Mutations in a minibinder against the C-type lectin BML-2-like

The target is the C-type lectin BML-2-like from Palaemonidae.

Target sequence: MATRSLATALAAAIATATCLLVRPAEAIVCELPYEDIGGKCLFVDPLVSDTWYNMRLFCRTLGAGGELVKIDSANLLADIIAYIKRYHFDSANYWIGANDEDFEQKFKWQDGTAVPTGSPFWRYECDQSLSQRPLLDTTRNCAALDMDAHFLLSDFPCLGDDEVKFSPICEAI

Starting binder: MDDDFPFRGQLTLKKNGERIVVEVPDANPDLLLRIISLLRHALLSGDDDIRDLARRLAAAEGDLEEIEAVLDEYEEIVRNE

Backbone model:
């Protein structure tokens, strides 16, 4: 009679322990200075800021075939945002590896794959129109994580004046 | 090809109302990483001695010999901790 209650308690304890033991968040090994962020080898650097082009050169200088990051999942974006907030890197905007220079309003990652228009990754304007980025113009051709929009994606000029100089997030390729 | 030009620019440490600007001479990857390591340590810690080293990096104004001297001192400190 009491053996069923004990077996039920043991099964619950084993299931809880098994869940903790099989947690899938194993870190990958990355070459310095890259770290495992969201299953990719990334380097978030709030110490440097410049044009989109110069930040791409910064990433390539780091070695390991570095490029501006490709954010191809919601989980990756969430993990990047969590990293930025954990280390208090959230007083900067961050260039990412997408532009629309080949086709206006068709943002693509540097590997040529599309950044979907209308995806939930793009910020909305906070005005009554509720329009979504990217904007319909020819002057905002590069993508960044927008600190004023909770690090959702926004479009900005690739060659800006001092006000459009952002930090990089680099990905080891 | 043409986009293999090395990075040229500045690293800026902003903390507690102070702005420390370090020129990066010649985009040598090893030198860049050593400068970054010191500056991130100064950013993430409250260690005034490390922040003084960051100020000395800025005062070097891109002079490689002075930068390397500061980096050598920093790395000796870290090695002995």
């Amino acid at each position: 009679m009491a053996t069923r209650s004990l077996a039920t308690a043991l099964a619950a304890a084993i299931a809880t322990a098994t869940c903790l033991l099989v947690r899938p968040a194993e870190a990958i090994v990355c070459e310095l200075p890259y770290e495992d962020i969201g299953g990719k080898c990334l380097f978030v650097d709030p110490l440097v800021s410049d044009t989109w082009y110069n930040m791409r050169l910064f990433c390539r200088t780091l070695g390991a075939g570095g490029e501006l990051v490709k954010i191809d999942s919601a989980n990756l974006l969430a993990d990047i945002i969590a990293y930025i907030k954990r280390y208090h890197f959230d007083s900067a905007n961050y260039w990412i590896g997408a532009n629309d220079e080949d086709f206006e309003q068709k943002f693509k990652w540097q590997d040529g794959t599309a950044v979907p228009t209308g995806s939930p990754f793009w910020r909305y304007e906070c005005d009554q129109s509720l329009s979504q980025r990217p904007l319909l113009d020819t002057t905002r051709n590069c993508a960044a994580l927008d600190m004023d929009a909770h690090f959702l994606l926004s479009d900005f000029p690739c060659l800006g004046d001092d006000e459009v100089k952002f930090s990089p997030i680099c990905e080891a390729i | 090809m043409d986009d293999d030009f090395p990075f040229r620019g500045q690293l800026t440490l902003k903390k507690n109302g102070e702005r420390i600007v370090v020129e990066v001479p010649d985009a040598n990857p090893d030198l860049l990483l050593r400068i970054i390591s010191l500056l991130r340590h100064a950013l993430l810690s409250g260690d005034d001695d490390i922040r003084d080293l960051a100020r000395r990096l800025a005062a070097a104004e891109g002079d490689l010999e002075e930068i390397e001297a500061v980096l050598d001192e920093y790395e000796e400190i870290v090695r002995n901790e």

All structures and binding outcomes here are computed predictions, not measurements.

Trial 1 combines Leu32Ala and Arg40Gln in the binder's first helix and is strongly disfavored by the calculation. In the starting design, Leu32 rests against target Phe58 and Thr61, while Arg40 pairs with target Glu35 and lies against Phe43 and Phe89. Shortening either could remove support, but the variant cannot be placed reliably.

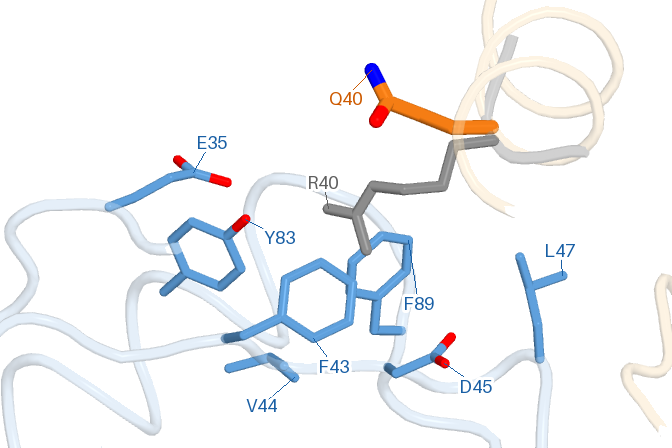
Arg40Gln overlaid on the earlier pose, with the old side chain gray, the new one orange, and target residues including Glu35, Phe43 and Phe89 blue. Here and below, any dashes link polar atoms that lie close in one sampled model; the discussion ignores those that don't recur across predictions.

Trial 2, Phe7Trp with Leu13Ile, is predicted to strengthen binding and becomes the incumbent. In the binder's loop, Trp7 keeps target Val48, Phe58 and Thr61 and trades Asn54 and Met55 for Leu57. Strand residue 13 still meets target Leu47, and binder Leu33 gains target Leu62. A better hydrophobic fit is plausible, though neither mutation is isolated.

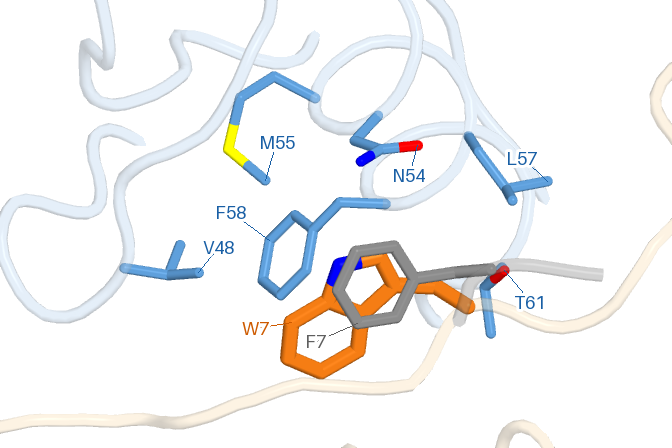
Phe7Trp beside target Val48, Leu57, Phe58 and Thr61.

Trial 3, Ile13Lys with Leu44Val, is predicted to weaken binding greatly. No dependable pose emerges. Lysine would bring a charge to the nonpolar target Leu47, and valine may be too short to reach target Phe89 from the first helix.

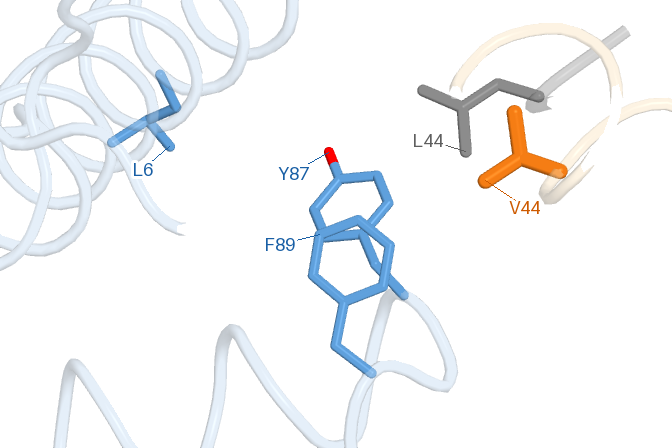
Leu44Val with target Tyr87 and Phe89.

Trial 4 pairs Trp7Tyr with Arg40Lys and is much less likely to bind, by the model. The placement is uncertain, but keeping an aromatic ring and a positive charge is evidently insufficient. Tyrosine offers less surface to target Val48 and Phe58, and lysine lacks arginine's flat, multiply hydrogen-bonding tip.

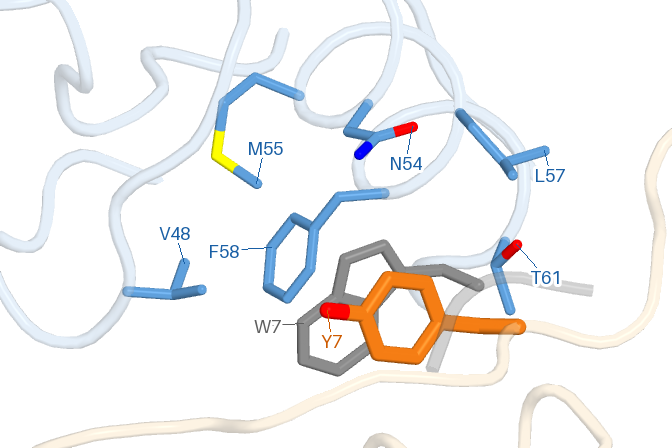
Trp7Tyr with target Val48, Phe58 and Thr61.

Trial 5, Pro29Met alone, is predicted to be beneficial and is carried forward. Proline in the first helix only grazes target Thr61 and Gly63, whereas the longer, flexible methionine settles against Phe58, Thr61 and Leu62. Covering this largely nonpolar patch probably helps. The pose also shifts: binder Phe5 picks up target Phe58 and Thr61, while binder Trp7 leaves target Leu57 and Phe58 and hydrogen-bonds to Asp50.

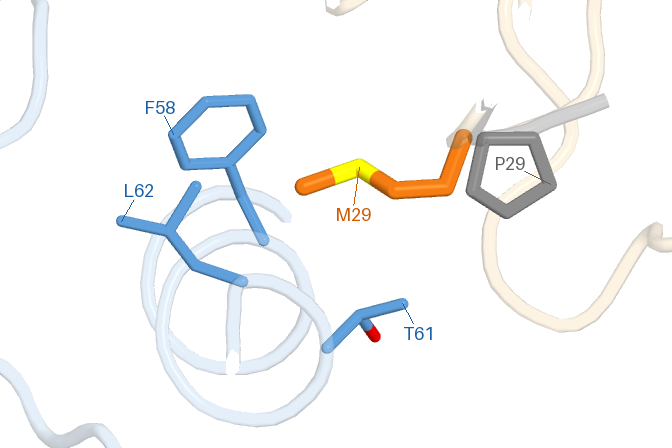
Pro29Met near target Phe58, Thr61 and Leu62, with the old binder overlaid on the new pose.

Trial 6 introduces Asp2Asn and Leu44Lys, and the calculation favors the pair, making it the incumbent. Lys44 preserves leucine's contacts with target Tyr87 and Phe89, and adds a salt bridge to Glu35 and a hydrogen bond to Tyr83. A hydrocarbon stem with a charged tip suits aromatic rings beside an acid. Loop residue Asn2 merely brushes target Thr61, although its contribution cannot be separated.

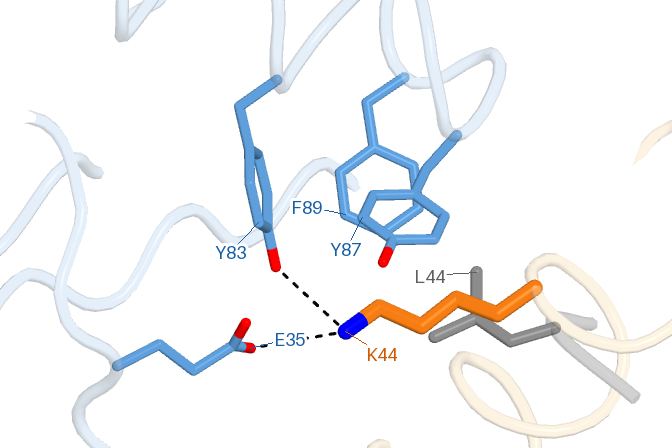
Leu44Lys among target Glu35, Tyr83, Tyr87 and Phe89.

Trial 7, Ser37Leu, is predicted to be neutral, so the incumbent stays. Leucine reaches target Phe43 from a helix position that had no consistent contact, but neighboring binder Ile36 exchanges target Phe43 and Leu47 for Asp45 and Phe58. The gains and losses may cancel.

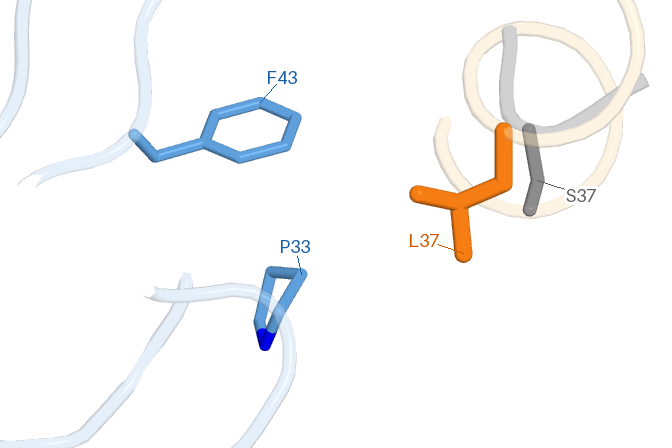
Ser37Leu with target Pro33 and Phe43.

Trial 8 makes Phe5Val, Leu32Trp and Arg40Tyr, a set predicted to be highly deleterious. The model finds no convincing complex. Valine removes a ring from target Leu57 and Phe58, tryptophan may crowd Val48 and Phe58, and tyrosine cannot reproduce arginine's salt bridges to Glu35 and Asp45. Any of the three could be responsible.

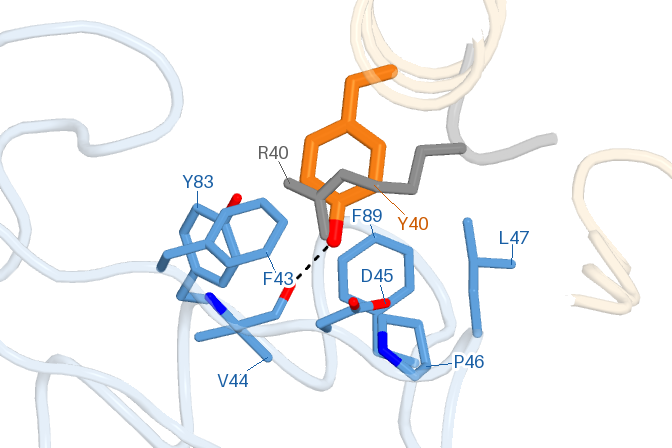
Arg40Tyr with target Phe43, Asp45 and Phe89.

Trial 9, Arg40Gln with Ile77Arg, is predicted to weaken binding sharply. Gln40 hydrogen-bonds to target Asp45 and the Val44 backbone and still touches Phe89, but gives up the salt bridges and the packing against Phe43. Hydrogen bonding may be too little here without broader contact. Binder position 77, in the third helix, has no stable target contact before or after, though an effect on the fold is possible.

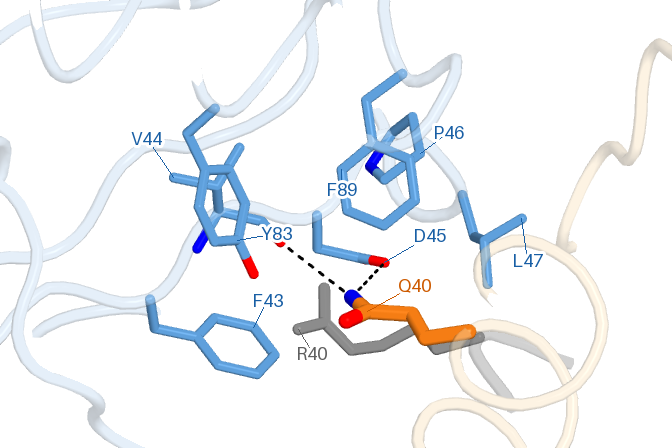
Arg40Gln with target Phe43, Val44, Asp45 and Phe89.

Trial 10 joins Met29Leu to Arg40Tyr and is heavily disfavored by the calculation. Without a trustworthy pose, the cause is open. Branched leucine may fit target Phe58 and Leu62 less well than methionine, and tyrosine may be too bulky beside target Phe43 and Phe89.

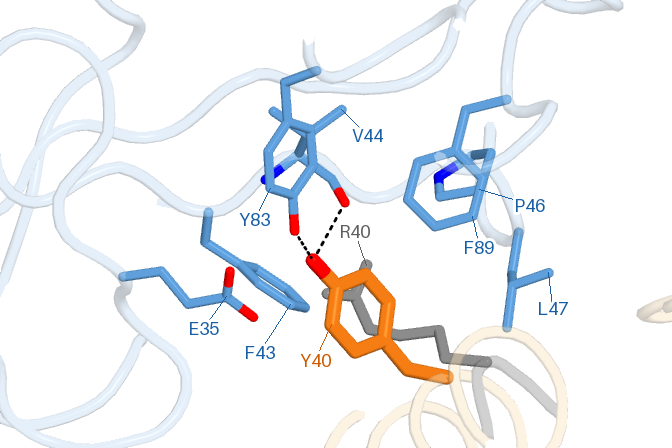
Arg40Tyr with target Glu35, Phe43 and Phe89.

Trial 11, comprising Asp4Glu, Ile36Phe and Lys44Ile, is far less likely to bind, by the model. Phe36 adds target Asp45 and Phe58 to its contacts, but binder Leu32 loses target Val48 and Phe58, suggesting that the ring displaces its neighbor. Ile44 keeps the aromatic contacts while forfeiting the polar bonds to target Glu35 and Tyr83. Loop residue Glu4 loses only a marginal touch on target Thr61.

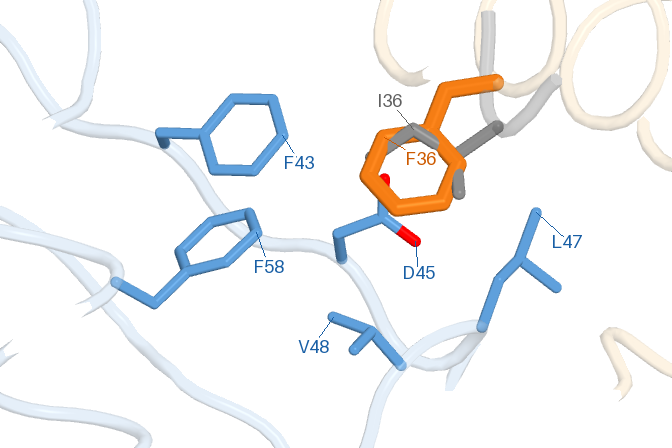
Ile36Phe among target Phe43, Asp45, Leu47 and Phe58.

Trial 12 applies Met29Leu, Arg40Val and Lys44Tyr and is predicted to be strongly deleterious. Its pose is unresolved. Both binder charges facing target Glu35 disappear, and valine is probably too small to span target Phe43 and Phe89. The change at position 29 may add to the cost.

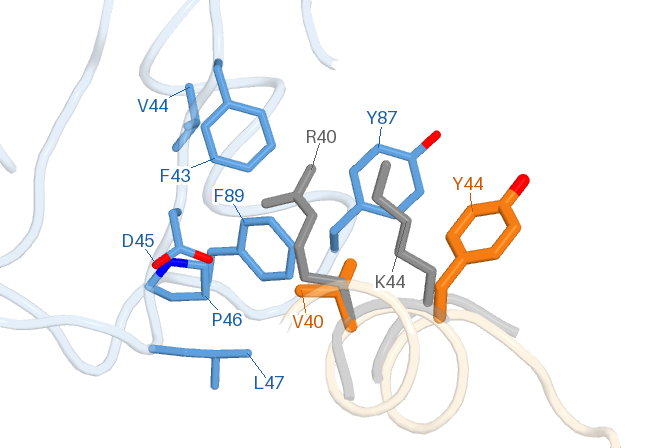
Arg40Val and Lys44Tyr overlaid on the earlier pose, with target Phe43, Asp45, Tyr87 and Phe89.

Trial 13 brings together Phe5Met, Leu11Ala and Leu39Phe and is predicted to weaken binding substantially. Phe5 covers target Asn54, Leu57, Phe58 and Thr61, whereas methionine only skims Leu57. On the binder's strand, Ala11 loses target Val48 and hardly reaches Leu47, which helix residue 39 still contacts. Reduced nonpolar coverage is one possible cause.

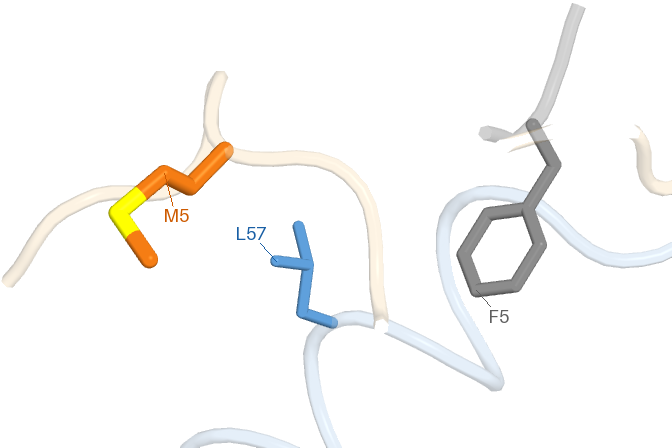
Phe5Met near target Leu57, with the old binder overlaid on the new pose.

Trial 14, Phe5His with Leu33Ile, is strongly disfavored by the calculation. The more polar His5 makes no lasting target contact, and binder Leu32 loses target Val48 and Phe58, while Ile33 retains target Leu62. This suggests a need for a hydrophobic ring at position 5, without isolating it.

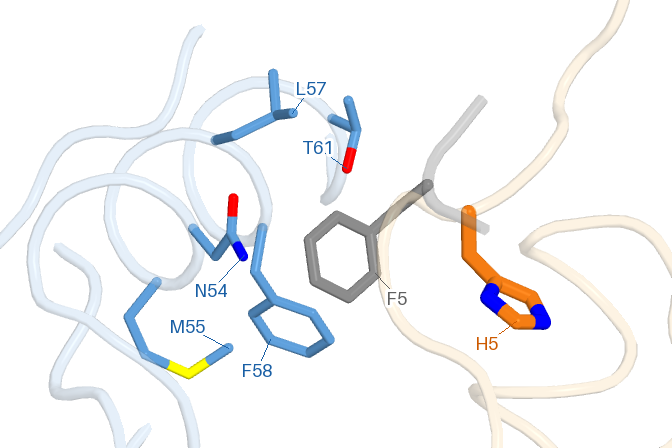
Phe5His with target Asn54, Leu57, Phe58 and Thr61.

Trial 15, Leu39Phe alone, is much less likely to bind, by the model. Leucine sits against target Leu47, but the larger ring scarcely touches it, and binder Ile36 loses target Phe43. Poor steric fit is plausible, though these modest changes do not fully explain so large a loss. This mutation could also account for much of trial 13.

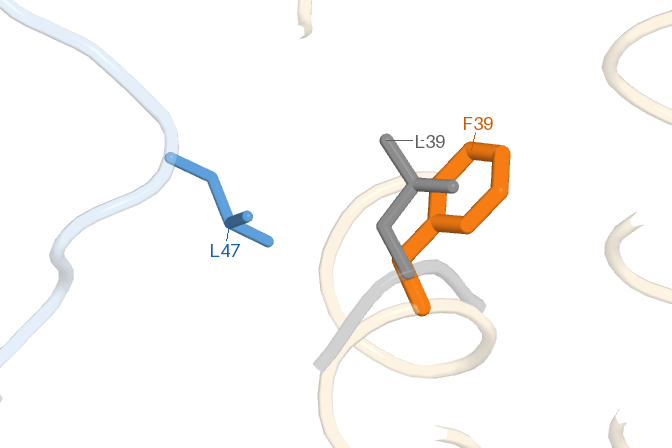
Leu39Phe beside target Leu47.

Trial 16 combines Trp7Phe, Arg40His and Leu43Met, is predicted to strengthen binding, and replaces the incumbent. His40 gives up arginine's salt bridges, yet keeps target Phe43 and Phe89, nestles against Asp45, Pro46 and Leu47, and hydrogen-bonds to Asp45. Met43 adds target Pro46 to its Phe89 contact, and Phe7 keeps target Val48 without the Asp50 bond. Closer packing along this target loop may offset the lost charge pairing, but the credit belongs to the set.

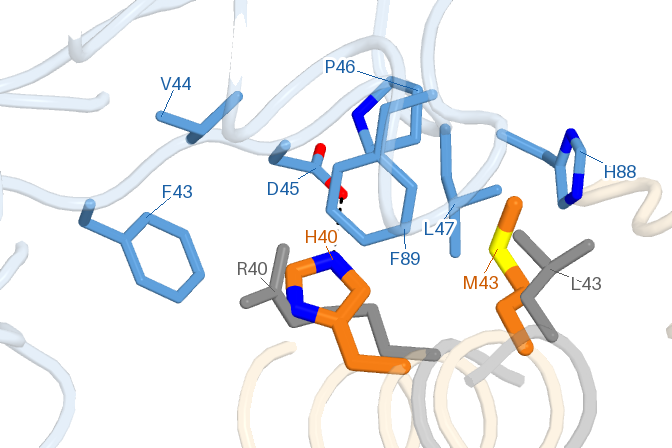
Arg40His and Leu43Met with target Phe43, Asp45, Pro46, Leu47 and Phe89.

The trial 16 design is the best overall and is strongly favored over the start by the calculation. It carries Asp2Asn, Leu13Ile, Pro29Met, Arg40His, Leu43Met and Leu44Lys, with position 7 back at phenylalanine.

Final binder: MNDDFPFRGQLTIKKNGERIVVEVPDANMDLLLRIISLLHHAMKSGDDDIRDLARRLAAAEGDLEEIEAVLDEYEEIVRNE

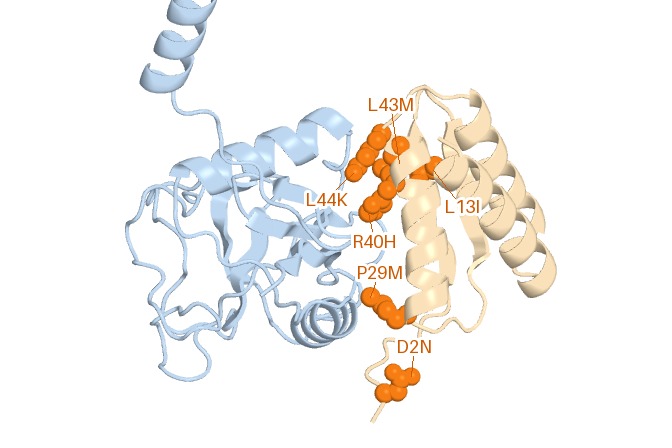
The final complex, with the target pale blue, the binder pale orange, and side chains that differ from the start as orange spheres.

The predictions favor hydrophobic cover over two neighboring target surfaces. Binder Phe5, Met29, Leu33 and Ile36 meet the target helix bearing Phe58 and Leu62, with methionine at 29 the only gain isolated by a single mutation. Binder Phe7 and aliphatic side chains at 11, 13, 32 and 39 surround target Leu47 and Val48.

Near target Phe89, the model prefers a flat hydrogen-bonding group at binder position 40 that also reaches target Phe43, either arginine or histidine, the latter tested only alongside Phe7 and Met43. At 44 it favors lysine, which both lies against the target's rings and pairs with Glu35.

The clearest change to avoid is phenylalanine at 39. Replacing Phe5, shrinking Leu11, charging position 13, resizing Leu32, enlarging Ile36, or placing glutamine, lysine, tyrosine or valine at 40 is also disfavored, though each is tested only in combination with other mutations.